# Designing a minibinder against a Nocardia winged helix-turn-helix protein

The target is a winged helix-turn-helix domain-containing protein from Nocardia.

Target sequence: MAIGNRAFLRSVVQFRLLGTVEAEKNGRRAELGTAREQRLLTALLSVMGQPVSREEVIDWVWDDPPTDADAALDEIVAVLRDLLRPLGLGDALISGDGVFRLDVPAEWVDVHQFRILTERAAQLDDAEGREFLAAALQSVRGFPLSDLSGRRIAEYRRELADQLQAAEIRFNGIQIGQSRAATMHRVEIAQAL

Starting binder sequence: RSKRERVRDLIDELAEALRVLYASFRQALADGANSPAYDYRNFQQQAAFLILVYRYEIREVLR

All structures and binding effects described here are computed predictions, not measurements.

## The binder's second helix and its neighbors

What does E13D + Q46V do to the starting binder? It is predicted to weaken binding. The shorter D13 keeps the salt bridge to target R6, while V46 still rests against target Q14 but cannot hydrogen-bond to target Q113. That missing bond is a plausible cause, though the pair does not separate the two substitutions.

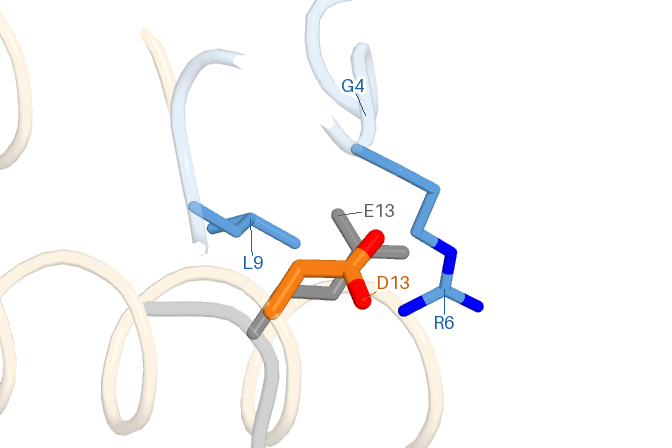
E13D is shown near target G4, R6 and L9, with the old side chain gray, the new one orange and target residues blue. Only one of the repeated predictions is pictured each time, with dashes for its possible hydrogen bonds; the text goes by what most predictions agree on, which may be fewer bonds.

How does F49V + Y54H compare with the start? This candidate is expected to hurt binding badly. Originally, binder F49 lies against target Q113, I116 and L117, and binder Y54 hydrogen-bonds to target R6. With both side chains smaller, the binder cannot be placed reliably, and neither substitution can be blamed alone.

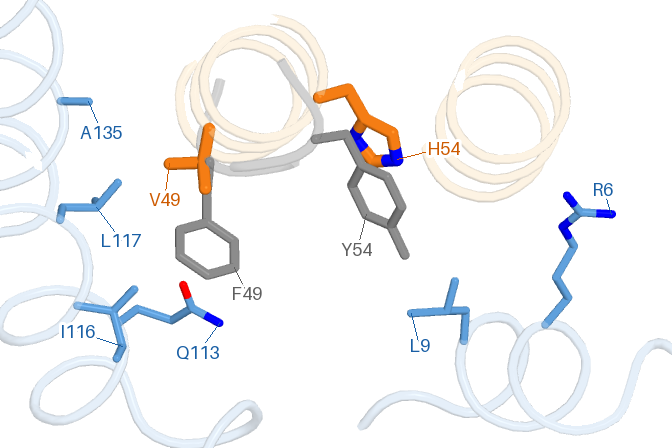
F49V + Y54H is shown with target R6, L9, Q113, I116 and L117.

What happens when E57Q removes a negative charge? Predicted binding is about the same. Binder E57 touches target A2 and forms a salt bridge with target R120, whereas Q57 only grazes target I3. The bridge may be dispensable, or a new contact between binder E16 and target L9 may compensate.

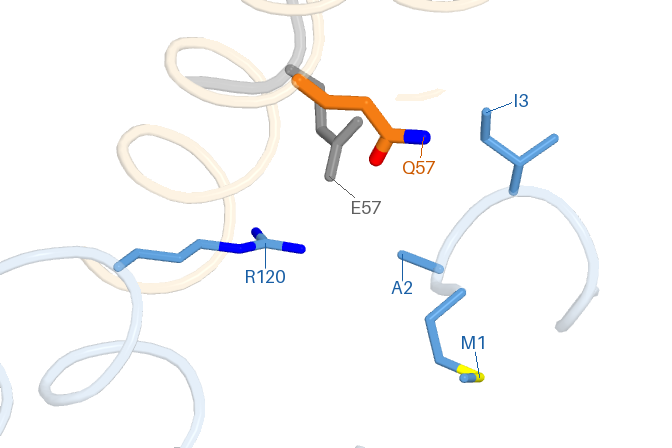
E57Q is shown with target M1, A2, I3 and R120.

And if E57D keeps the charge on a shorter side chain? No real change in binding is expected. D57 leaves target A2 but still pairs with target R120, which also gains a hydrogen bond to the backbone of binder V53. Either length of acid seems to fit, and the start remains the best design so far.

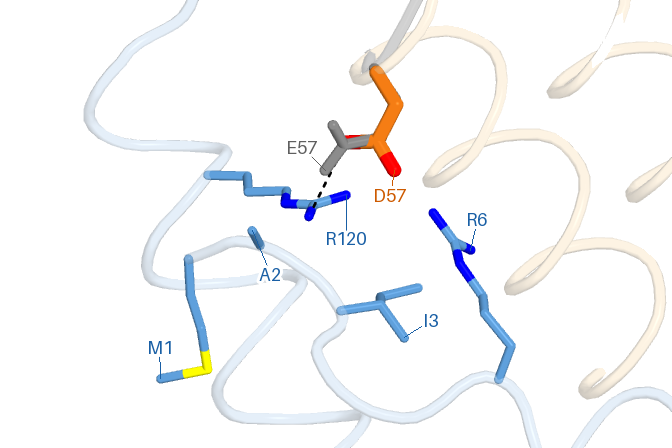
E57D is shown with target A2, I3, R6 and R120.

How does Y54K + E57F fare? It is predicted to weaken binding greatly, leaving no trustworthy bound arrangement. Lysine puts a positive charge where tyrosine bonded to target R6, and phenylalanine replaces the acid that paired with target R120. Either could be a poor match for these arginines.

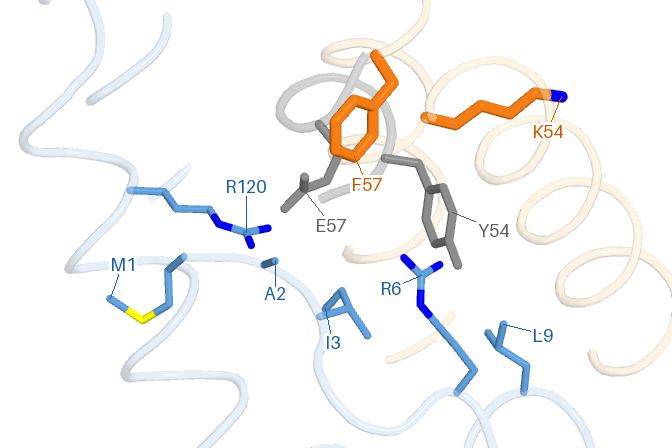
Y54K + E57F is laid onto the earlier design's pose, near target I3, R6, L9 and R120.

What comes of exchanging a ring for a flexible chain with F49M? A large loss of binding is predicted. M49 keeps target L117 but gives up target Q113 and I116. The binder shifts, and its Q46 loses hold of target Q14 and Q113, suggesting that the ring helps seat the whole helix.

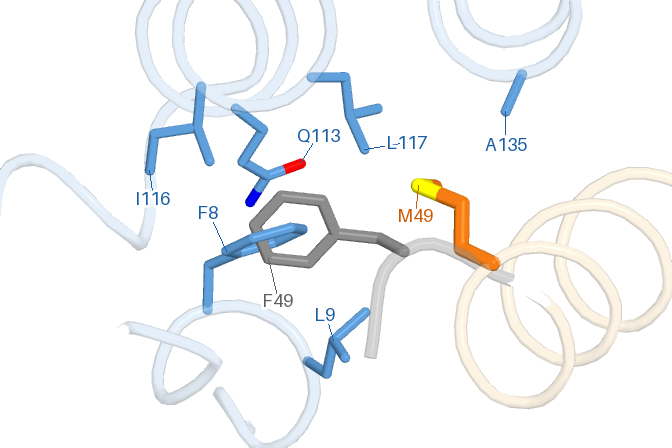
F49M is shown among target F8, L9, Q113, I116 and L117.

## The first helix and the polar flank

What is the effect of A17Q, on the binder's first helix? It is expected to help binding. Alanine scarcely reaches target L9, while the longer glutamine lies against it, probably filling spare room. Binder V20 also meets target V12, and hydrogen bonds appear from binder N34 to target R29 and from binder R41 to the backbone of target V140. This candidate becomes the best design so far, and A17Q is carried forward.

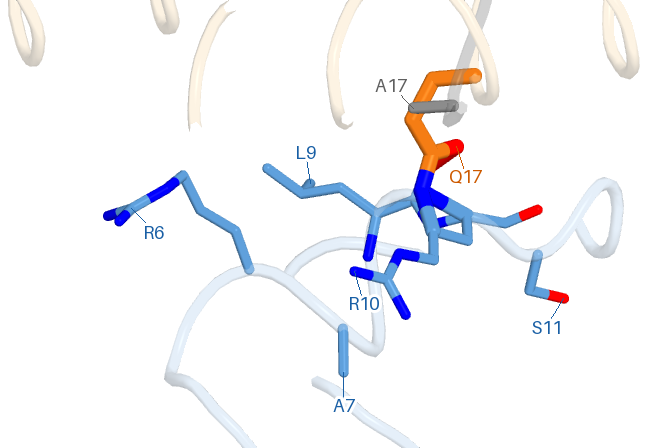
A17Q is shown with target R6, A7, L9, R10 and S11.

On that background, what does R41A do? It leaves predicted binding essentially unchanged and is not kept. Binder R41 hydrogen-bonds to the backbone of target Q138 and V140, while alanine makes no lasting contact. Those bonds may add little because water can satisfy the same groups.

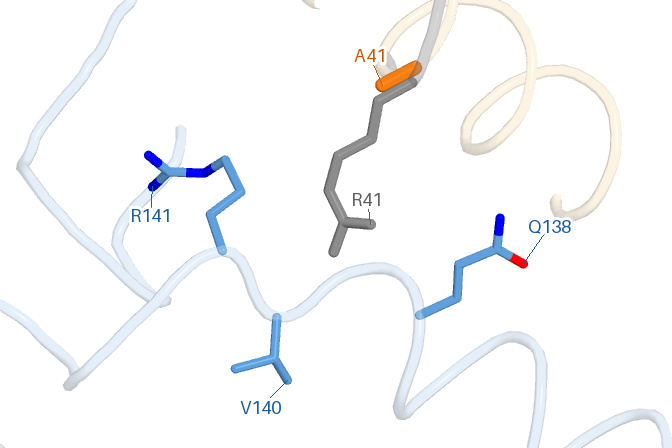
R41A is shown with target Q138, V140 and R141.

How does a smaller polar residue perform in Q46S? The substitution is expected to hurt binding. Glutamine lies along target Q14 and hydrogen-bonds to target Q113, but serine merely brushes the former and misses the latter. Reach appears to matter here, which also fits the earlier candidate containing Q46V.

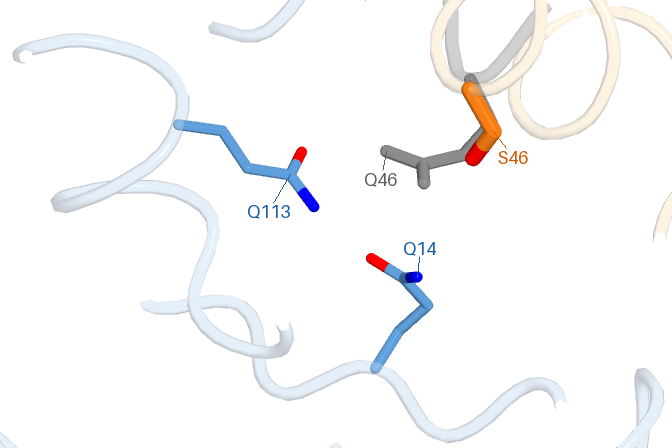
Q46S is shown with target Q14 and Q113.

What follows from D31N + F43Y? Binding is predicted to stay about level, so the pair is not adopted. Binder position 31 trades its salt bridge with target R28 for packing against that residue and a hydrogen bond to the backbone of target N26, perhaps an even exchange. Neither ring at binder position 43 steadily touches the target.

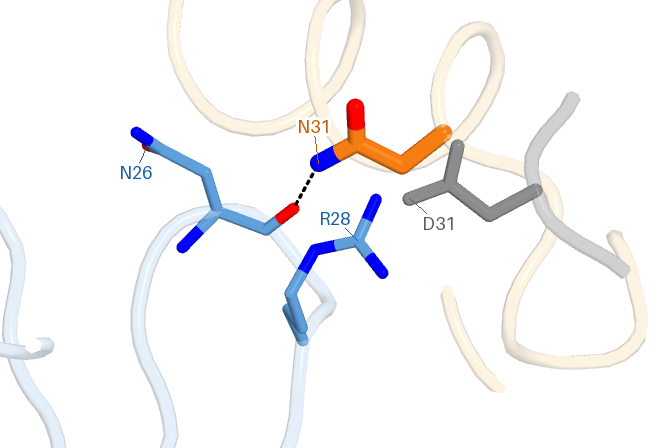
D31N is shown with target N26 and R28.

## The hydrophobic patch and its charged border

Does the branching of a side chain matter in L52I? This candidate is predicted to weaken binding sharply. Leucine sits against target L117, E131 and F132, and isoleucine exchanges L117 for target A135. Binder F49 also loses target I116. Branching next to the backbone may disturb the fit across this patch, despite new contacts made by binder Y56 and E57.

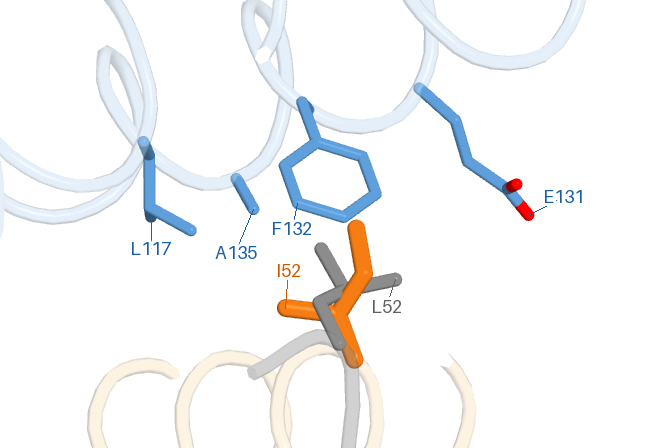
L52I is shown with target L117, E131, F132 and A135.

What about another hydrophobic residue, with F49L? It is expected to hurt binding severely. L49 retains target L117 but contacts target F8 and L9 in place of Q113 and I116, while binder Q17, V20 and S24 lose their packing. As with methionine, hydrophobicity alone seems unable to replace the broad, flat ring.

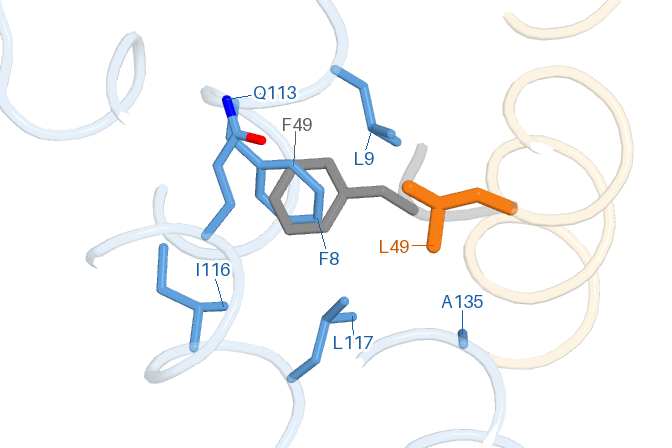
F49L is shown among target F8, L9, Q113, I116 and L117.

How does R55L affect the design? Weaker binding is predicted. Binder R55 forms salt bridges with target E128 and E131, whereas leucine finds no stable partner, and binder L52 loses its contact with target E131. This acidic stretch probably favors a long, positively charged side chain.

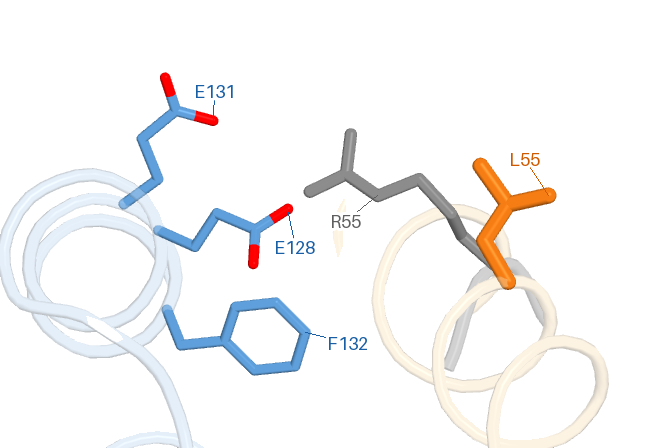
R55L is shown with target E128, E131 and F132.

What does one extra carbon do in V53I? It makes little difference to predicted binding and is left behind. Valine only skims target I116 and R120, while isoleucine settles against target I116 and L117. The contacts do not explain why closer packing brings no gain.

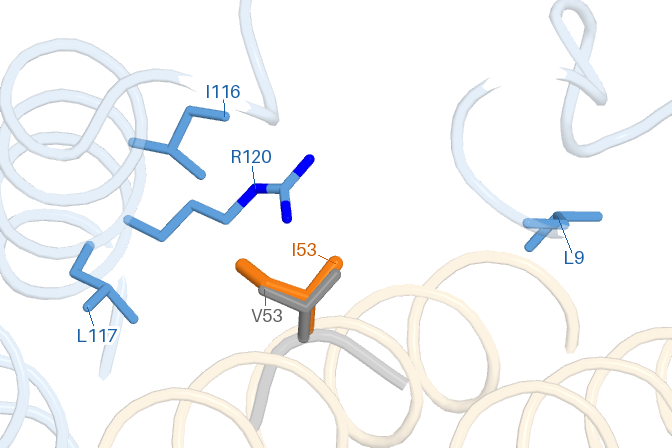
V53I is shown with target L9, I116, L117 and R120.

Where does L52W + E57K leave the binder? Binding is expected to be much weaker, and no dependable complex emerges. Tryptophan may be too bulky for leucine's place against target L117, E131 and F132, and lysine may repel target R120, the former partner of binder E57. Their separate effects are unknown.

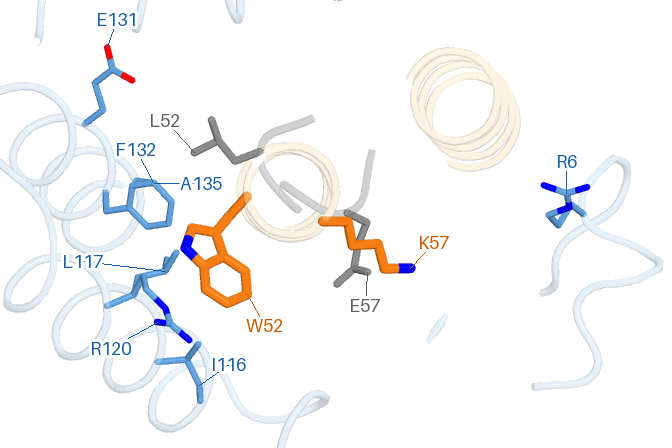
L52W + E57K is shown with target L117, R120, E131 and F132.

What does E57I do on its own? It is predicted to weaken binding substantially. Isoleucine drops the salt bridge to target R120 and leans on target I3, while binder V20 and S24 lose target V12. Since E57Q gave up that bridge harmlessly in the starting design, the likelier problem is a branched, hydrophobic side chain in a polar position.

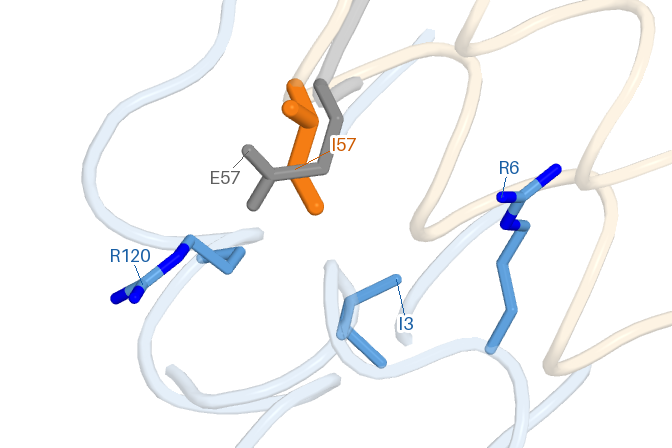
E57I is shown with target I3, R6 and R120.

## Around the binder's connecting loop

How does R41M compare with the best design so far? The two are expected to bind about equally, so arginine stays. Methionine loses the backbone hydrogen bonds to target Q138 and V140 and only just reaches target R141, while binder E16 gains a salt bridge to target R10. Together with R41A, this suggests a tolerant position.

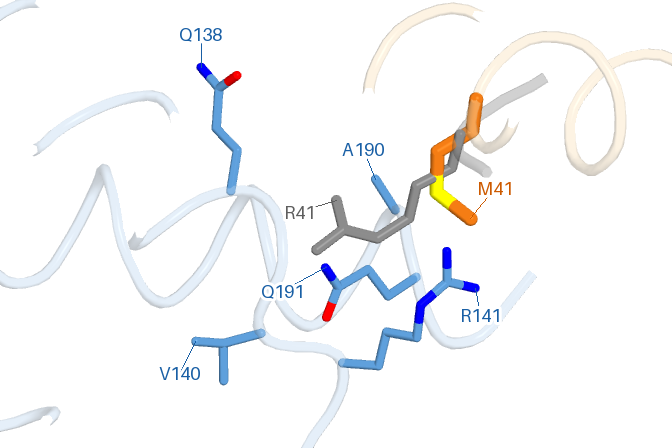
R41M is shown with target Q138, V140 and R141.

What results from D31N + N34W? The pair is predicted to strengthen binding, and both substitutions are kept. N31 replaces the salt bridge to target R28 with a hydrogen bond to the backbone of target G27. Where binder N34 hydrogen-bonded to target R29, tryptophan lies against target E22 and R29 and hydrogen-bonds to target E24. Binder Y38 and R41 also engage target R141.

An indole ring can cover the carbon stems of long charged side chains while donating a hydrogen bond, which may suit this surface. D31N made no clear difference alongside F43Y, hinting that tryptophan matters more, but N34W is never tested alone.

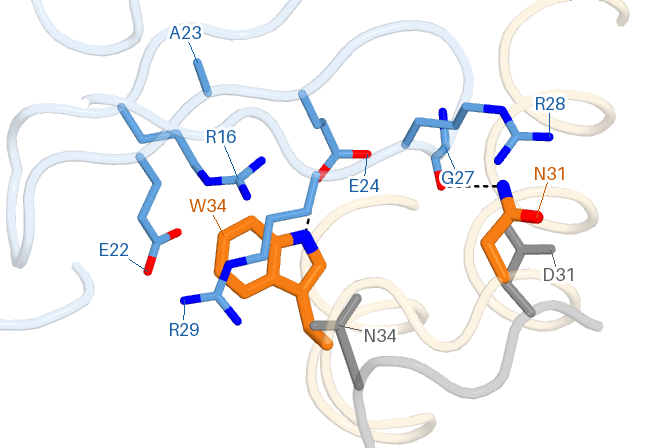
D31N + N34W is shown with target E22, E24, G27, R28 and R29.

## The whole interface

The best design overall carries A17Q + D31N + N34W. It is predicted to bind more strongly than the start, with a confidently modelled interface.

Final binder sequence: RSKRERVRDLIDELAEQLRVLYASFRQALANGAWSPAYDYRNFQQQAAFLILVYRYEIREVLR

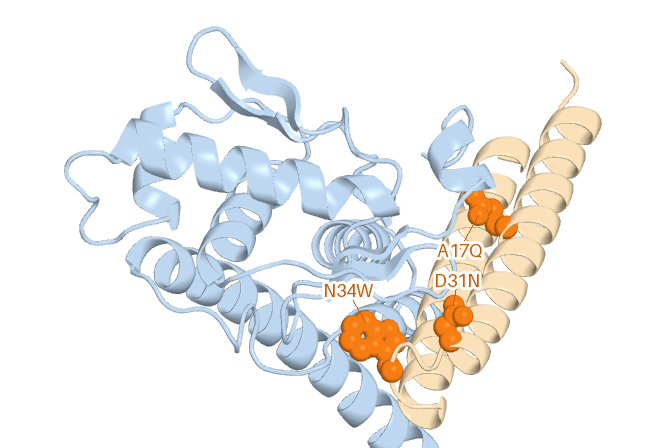
The final complex is shown with the target pale blue, the binder pale orange and the side chains that differ from the start as orange spheres.

The predictions favor a binder anchored by F49 and L52 on the target patch around I116, L117 and F132. Shape appears to count as much as hydrophobicity, so keep the aromatic ring at 49 and leucine at 52. Even the conservative F49M, F49L and L52I carry large predicted costs.

Around that core, the favored binder has a glutamine at 46 that reaches target Q113, an arginine at 55 facing target E128 and E131, and an acid or glutamine at 57. Shortening 46 or making 55 or 57 hydrophobic is best avoided. Binder position 41 tolerates alanine or methionine, and 53 accepts valine or isoleucine.

The predicted gains lie outside the core: a longer side chain, glutamine, at binder position 17 against target L9, and the binder's N31 and W34 together against the target strand and loop running from E22 to R29.